The target is a WXG100 family type VII secretion target from Aeromicrobium.

Target sequence: MNQMFGMNIEQIRALSGQLDAAGHEVEQILASLTKGLSVTPWKGNDRTRFEHEWQTAHTAGLRNAAAALHQAARGAKQSADEQHRASEH

Starting minibinder: DDDDRRRRRRRRDREEKRERIRTLRQMKDQLRRARRKLRRLFSGGNGSSEISDELKPVYKQVTENIGRVIDALQEAIERLEEDIEEEEEDDDD

Predicted starting complex, target first:
């Protein structure tokens, strides 16, 4: 129970930080791609379809992926904090 | 000459499509690198490439979303390449 990921407290805290950093990286990629699309004008039929899919489905998907990574980071941090508290009583 | 103007316009349009392809490829490569970093993160925790049961759904969700965007980018690139090839064939005749 106190090792939810098969890791000690310090390993769980390191994993939490890495998950949070990965979520931030996905957010940075989303911002970079959105900017790249806005400064490179699209022409022709692919402009309409891809830009629509980007603004509706793909941005939501990447935001949800980043949120899932941040939530996993919070869960790992909570597990480490609970394990630390139990060891100190 | 009107024929020369139409040929220059079509050539300029193809060049703009090639620039767009370059941008889409850069976006695709950026996402592929992020996916590789995520795979290393989720597989390297104990050296066995096993991912804990709690992290498997997160890994699957994240990589599936990234994969869908990579696929959409590839489809857009392929469509632009087909358009360029058709336009070049029309000009050669």
């Amino acid at each position: 129970m106190n090792q939810m990921f098969g890791m000690n407290i310090e390993q769980i805290r390191a994993l939490s930080g890495q998950l949070d950093a990965a979520g931030h990286e996905v957010e940075q990629i989303l911002a970079s791609l959105t900017k790249g699309l806005s400064v490179t004008p699209w022409k022709g039929n692919d402009r309409t379809r891809f830009e629509h899919e980007w603004q509706t489905a793909h941005t939501a998907g990447l935001r949800n992926a980043a949120a899932a990574l941040h939530q996993a980071a919070r869960g790992a941090k909570q597990s480490a904090d609970e394990q630390h508290r139990a060891s100190e009583h | 000459d009107d024929d020369d103007r139409r040929r220059r316009r079509r050539r300029r349009d193809r060049e703009e499509k090639r620039e767009r392809i370059r941008t889409l490829r850069q976006m695709k490569d950026q996402l592929r690198r992020a996916r590789r970093k995520l795979r290393r993160l989720f597989s390297g925790g104990n050296g066995s490439s096993e991912i804990s049961d709690e992290l498997k759904p997160v890994y699957k969700q994240v990589t599936e979303n990234i994969g869908r965007v990579i696929d959409a980018l590839q489809e857009a690139i392929e469509r632009l390449e087909e358009d360029i090839e058709e336009e070049e064939e029309d000009d050669d005749d």

All structures and outcomes here were computed rather than measured, so each ranking is a prediction of binding based on a modelled interface.

The first trial, Asn65Met in the binder's second helix, ranked worse than the starting design. Asn65 had rested against the target's Gly61 and formed a hydrogen bond with its backbone. Methionine kept the contact but lacks the amide that made the bond. Farther away, binder Leu24 lost the target's Trp42 while binder Leu73 gained the target's Leu33, so the missing bond may be only part of the explanation. The starting design remained the incumbent, the best design so far.

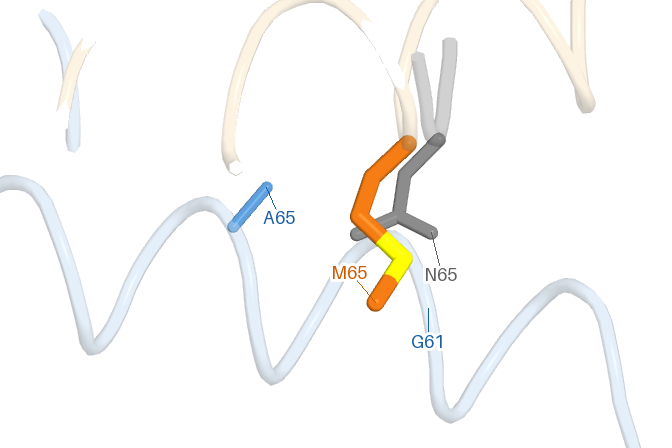
Asn65Met beside target Gly61 and Ala65, with the old side chain in gray, the new one in orange and target residues in blue. These views use one predicted model apiece and draw its polar contacts as dashes; the text goes by what most predictions agree on, which may be fewer bonds.

Trial 2, Leu41Arg in the first helix, scored below the incumbent. Leucine had nestled among the target's Leu15, Gln18 and Leu19. Arginine left that patch for the target's Ala22 and a salt bridge with Glu25, and binder Gln30 lost touch with target Ile29. An exposed ion pair competes with water, and it probably could not repay the loss of nonpolar packing. Leu41 stayed.

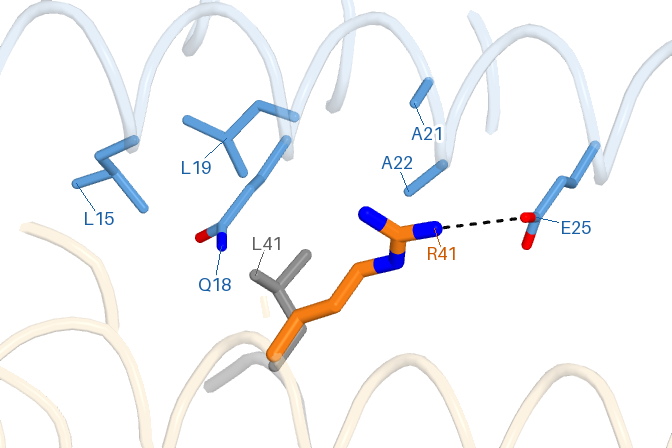
Leu41Arg with target Leu15, Gln18, Leu19, Ala22 and Glu25.

In trial 3, Arg20Gly ranked better. Arginine had lain against Trp42 in a target loop, whereas glycine only grazed Thr40 and Trp42. The gains appeared nearby: binder Glu19 met target Pro41, binder Thr23 formed a hydrogen bond with target Thr40, and binder Leu24 reached target Phe50. Removing a long side chain may have let the first helix settle closer to the loop, outweighing glycine's usual cost to helix stability. This design became the incumbent.

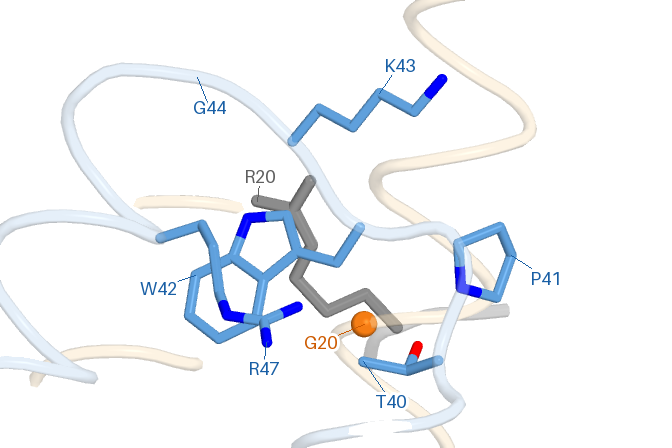
Arg20Gly beside the target stretch from Thr40 to Gly44, and Arg47.

Trial 4 combined Glu16Arg with Leu24Ala and ranked far worse. At position 16, a glutamate that had skimmed the target's Pro41, Trp42 and Lys43 became an arginine leaning on Pro41. At position 24, alanine lost leucine's contacts with the target's Trp42 and Phe50. Binder Thr23 and Gln30 also slipped from target Thr40 and Leu33, respectively. Uncovering the aromatic rings is a plausible cause, as is a positive charge near Lys43, but the trial could not separate them. Both substitutions were discarded.

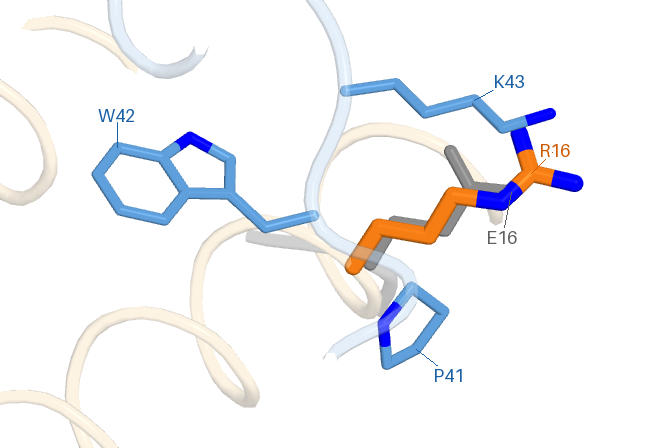
Glu16Arg with target Pro41, Trp42 and Lys43.

Leu31Phe, in trial 5, scored level with the incumbent. Phenylalanine touched the same hydrophobic target residues as leucine: Ile29, Leu33 and Leu62. Elsewhere the binder picked up contacts with the target's Ile29, Ser32 and Gly36, but lost those with Phe50 and Trp54, along with the hydrogen bond to Thr40. The ring seemed to fit by trading some contacts for others, and it was not kept.

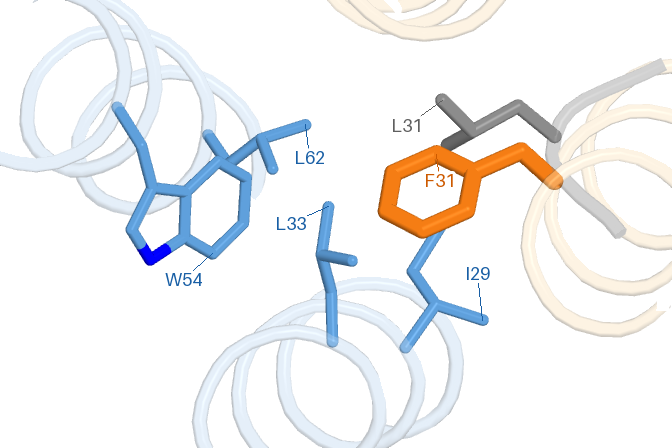
Leu31Phe among target Ile29, Leu33, Trp54 and Leu62.

Trial 6 tested Val69Thr, which also ranked about the same. Valine had sat against the target's His58 and Leu62. Threonine, similar in shape but carrying a hydroxyl, touched Trp54 and His58 and formed a hydrogen bond with the histidine. Meanwhile, binder Thr23 lost its bond to target Thr40 and met Gly36. The new polar interaction brought no net predicted gain, so valine stayed.

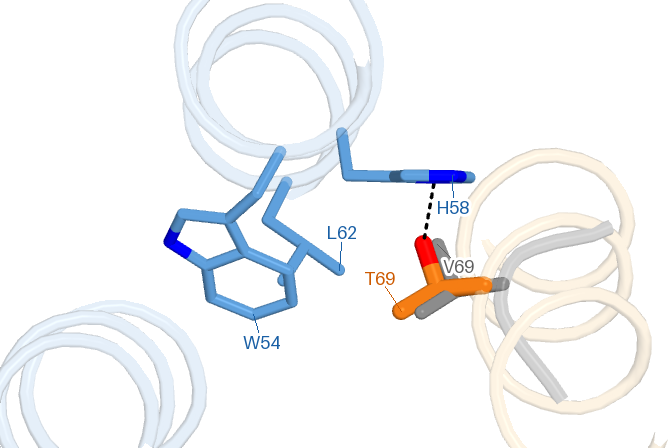
Val69Thr with target Trp54, His58 and Leu62.

Trial 7 paired Thr23Leu with Leu41Ile and scored above the incumbent. Position 23 gave up its hydrogen bond to the target's Thr40 and instead lay across Leu33, Gly36 and Leu37, a nonpolar surface suited to leucine. Ile41 touched the target's Gln18 and Leu19, just as Leu41 had. Binder Met27 shifted from target Trp54 to Ser32, and binder Gln30 and Leu31 lost target Leu33. The contacts changed more at position 23, but neither substitution was tested alone, so the credit belongs to the pair. Both were carried forward.

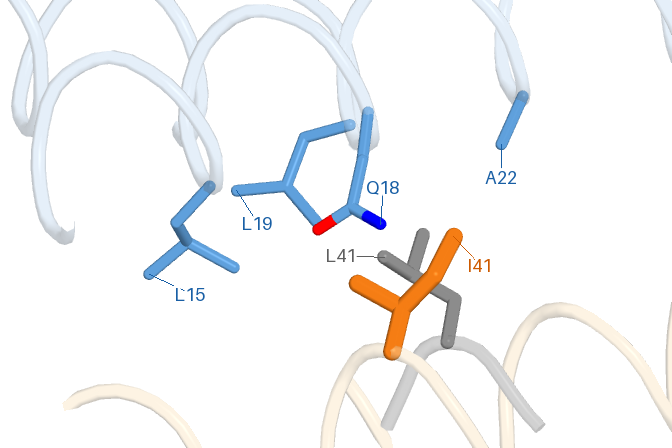
Leu41Ile with target Leu15, Gln18, Leu19 and Ala22.

With Gly20Asn and Val62Ile, trial 8 fell far below the new incumbent. Asn20 made firmer contact with the target's Trp42 than glycine had, yet binder Glu16 and Glu19 both lost target Pro41, and binder Leu23 lost target Leu33. In the second helix, Ile62 kept the target's Leu69 but exchanged Ala65 for Ala68. Added bulk at either site might have disturbed a close fit, and the blame could not be divided. Neither substitution survived.

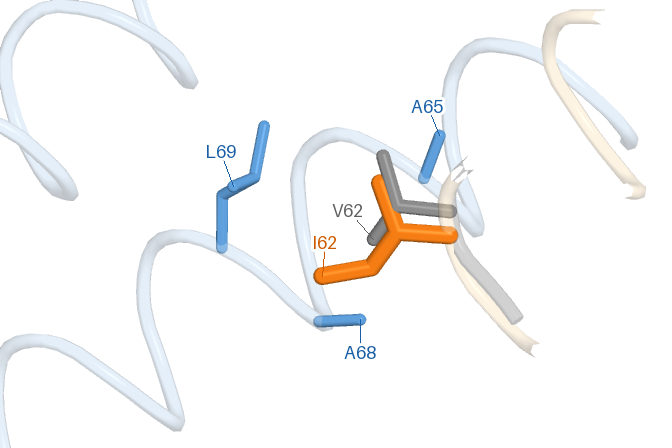
Val62Ile with target Ala65, Ala68 and Leu69.

Met27Thr ranked better in trial 9. Methionine had touched the target's Ser32 and Leu33, while threonine touched only Leu33. A short side chain has less freedom to lose on binding and may have fitted more easily near binder Leu23, but the contacts themselves did not explain the improvement. Thr27 joined the incumbent.

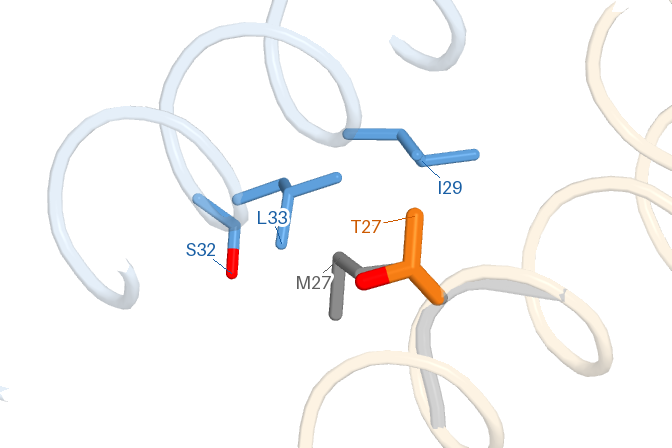
Met27Thr with target Ile29, Ser32 and Leu33.

Trial 10 brought together Glu19Ala and Leu31Phe, and the ranking was essentially unchanged. Ala19 still met the target's Pro41. Phe31 retained leucine's contacts with the target's Ile29 and Leu62 and extended to Trp54. As in trial 5, there appeared to be room for a ring but no reward for it, and the incumbent stood.

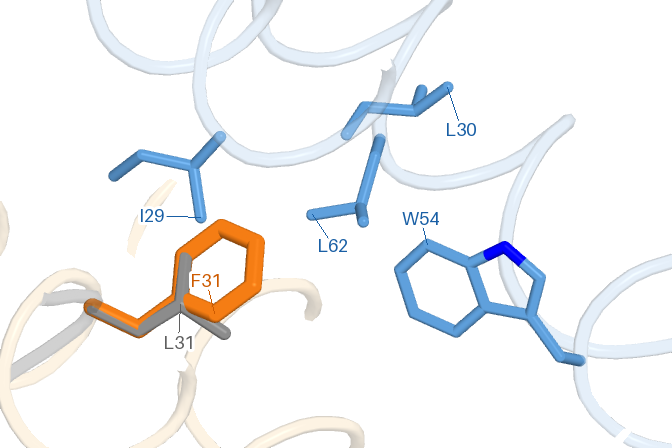
Leu31Phe with target Ile29, Leu30, Trp54 and Leu62.

In trial 11, Asn65Gln with Arg68Ala scored on a par with the incumbent. By this stage, binder Asn65 touched the target's Gly61 without its original hydrogen bond. The longer glutamine kept that contact, reached the target's Ala65 and bonded to its backbone. Binder Arg68 had had no lasting partner on the target, and alanine merely brushed His58. The extra hydrogen bond again came without a predicted advantage, and the pair was set aside.

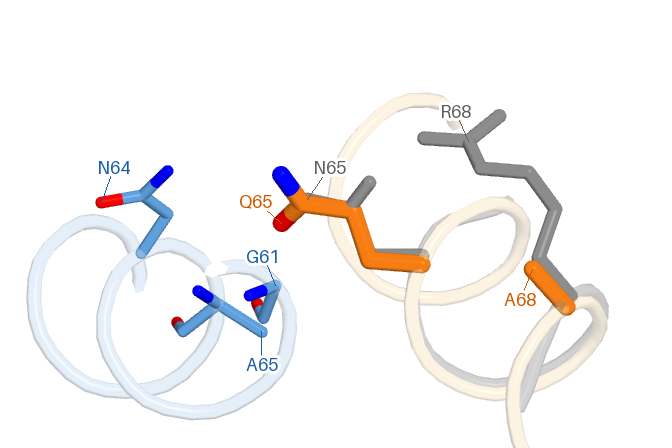
Asn65Gln and Arg68Ala, with target Gly61, Asn64 and Ala65.

Trial 12 took Glu19Ala alone, and it ranked no differently. Both glutamate and alanine rested against the target's Pro41. Because alanine keeps only the first carbon of the side chain, this suggested that the contact depended on closeness to the proline and had little need of the charge. Glu19 was retained.

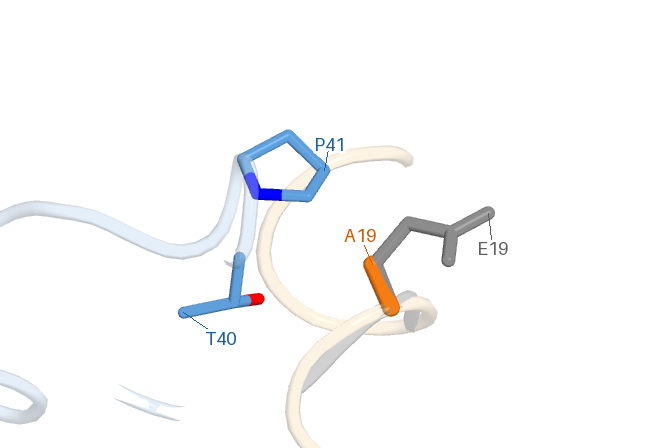
Glu19Ala beside target Thr40 and Pro41.

Asn65Gln by itself, in trial 13, likewise scored about even. Glutamine touched the target's Gly61 as asparagine had, and the backbone bond seen in trial 11 did not recur. Either amide seemed acceptable here, in contrast to the methionine tried in the starting design. The incumbent kept Asn65.

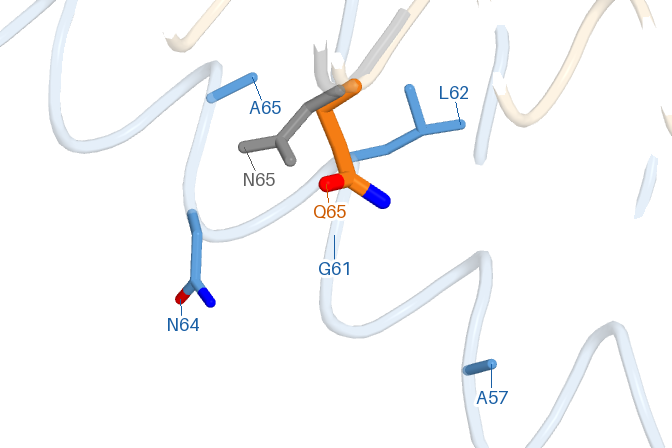
Asn65Gln with target Ala57, Gly61, Leu62, Asn64 and Ala65.

Trial 14, Val69Ala, ranked alongside the incumbent. Alanine lost the target's His58, kept Leu62 and gained Trp54, which binder Leu73 now reached too. That repacking may have made up for the smaller side chain. With valine, threonine and alanine all performing similarly, position 69 looked tolerant of small residues. Valine remained.

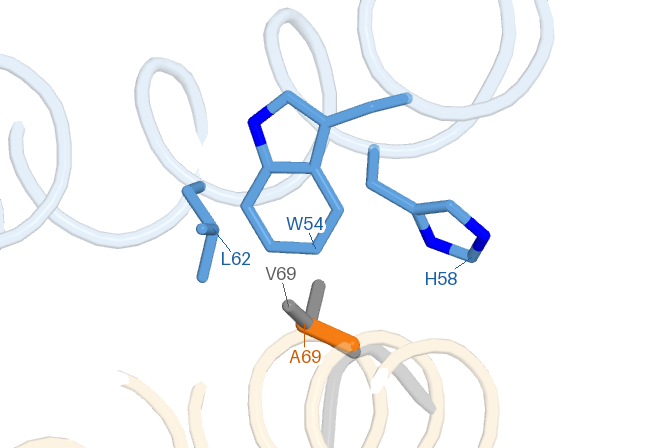
Val69Ala with target Trp54, His58 and Leu62.

Trial 15 joined Leu31Phe to Asn65Gln and again scored much the same. Phe31 added the target's Trp54 to Ile29 and Leu62, while Gln65 spread from the target's Gly61 to Leu62 and Ala65. Ser52, in the binder's loop, also met target Phe5. Substitutions that had been neutral separately stayed neutral together despite the broader contact, and neither was adopted.

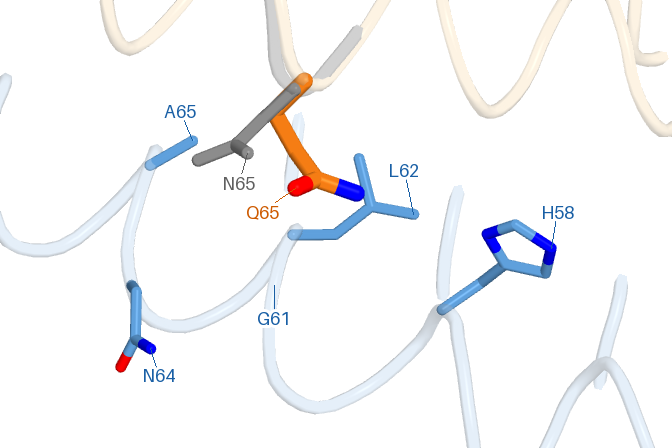
Asn65Gln with target His58, Gly61, Leu62, Asn64 and Ala65.

Glu19Thr and Gly20Trp, in trial 16, ranked worse. Thr19 lost the target's Pro41 and barely reached Thr40. Tryptophan spread over the target's Leu37, Thr40, Trp42 and Arg47, far more surface than glycine had covered. Binder Glu16 and Lys17 gained target Trp42, but binder Leu24 lost it. The large ring may have displaced a more useful contact, although Thr19 could have contributed to the decline. The pair was rejected.

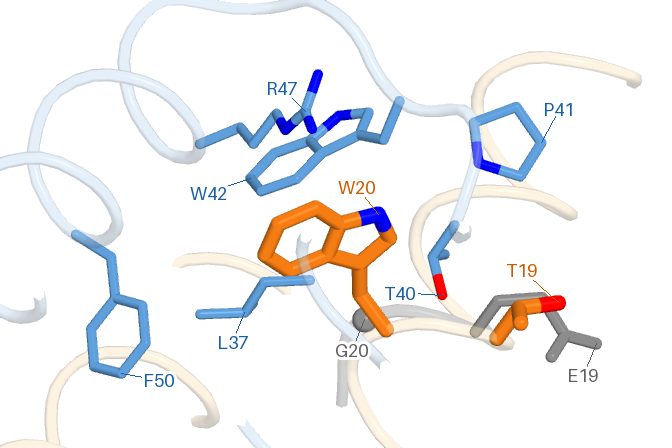
Gly20Trp and Glu19Thr, with target Leu37, Thr40, Pro41, Trp42, Arg47 and Phe50.

In trial 17, Leu23Ile scored about the same as the incumbent. Isoleucine preserved the contacts with the target's Leu33, Gly36 and Leu37 and added Thr40, while binder Leu24 gained target Leu33. This nonpolar surface apparently accepted either isomer, and Leu23 stayed.

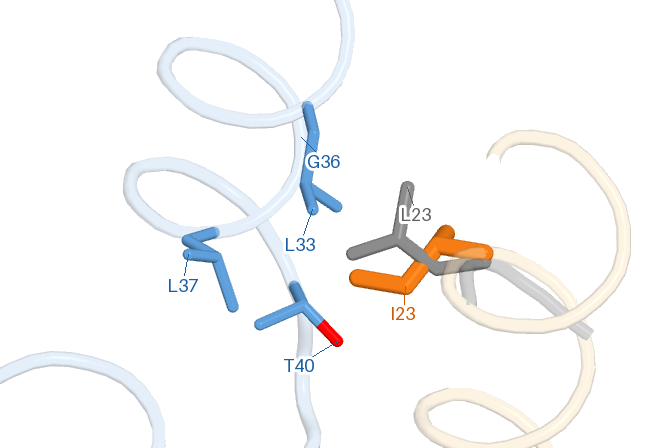
Leu23Ile with target Leu33, Gly36, Leu37 and Thr40.

The best design overall was therefore the one from trial 9, carrying Arg20Gly, Thr23Leu, Met27Thr and Leu41Ile. It ranked far better than the starting design, and its interface was predicted with confidence.

Final minibinder: DDDDRRRRRRRRDREEKREGIRLLRQTKDQLRRARRKLRRIFSGGNGSSEISDELKPVYKQVTENIGRVIDALQEAIERLEEDIEEEEEDDDD

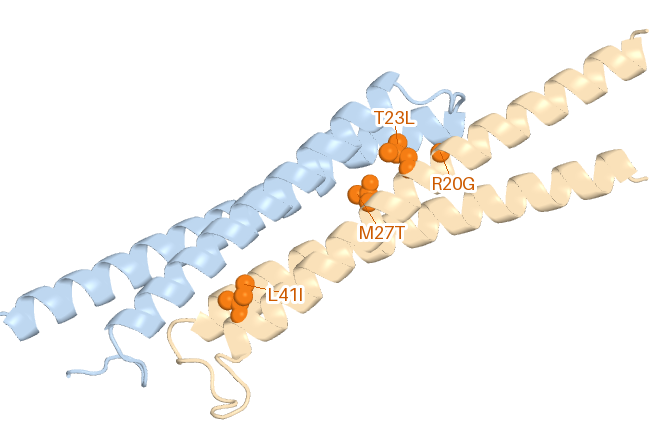
The final complex, with the target in pale blue, the binder in pale orange and the side chains that differ from the start as orange spheres.

For this target, the predictions favored a largely hydrophobic face spread over two binder helices. On the first, they favored leucine or isoleucine at position 23 against the target's Leu33, Gly36 and Leu37, and threonine over methionine at 27. Leucine or phenylalanine served at 31 against target Ile29 and Leu62, and a branched nonpolar residue at 41 against target Gln18 and Leu19. Binder Leu24 covered target Trp42 and Phe50, and every variant that lost its Trp42 contact ranked lower, although other things changed in each. Glycine was the preferred residue at 20, beside the target's loop.

On the second helix, the predictions favored keeping valine at 62 against target Ala65 and Leu69, an amide at 65 against target Gly61, and a small residue at 69 near target His58. Other contacts were never tested by substitution, including binder Leu38 and Phe42 with target Leu69, binder Leu73 and Ala76 with target Phe50, and the salt bridge from binder Lys37 to target Glu25.

The predictions argued against arginine at binder position 41 and methionine at 65. With less certainty, because the evidence came largely from paired substitutions, they also argued against bulk at 20 or 62, a positive charge at 16 and a shortened side chain at 24. Extra contacts and hydrogen bonds often brought no predicted gain, and the favored design was one whose small side chains appeared to leave room for its hydrophobic ones to reach the target.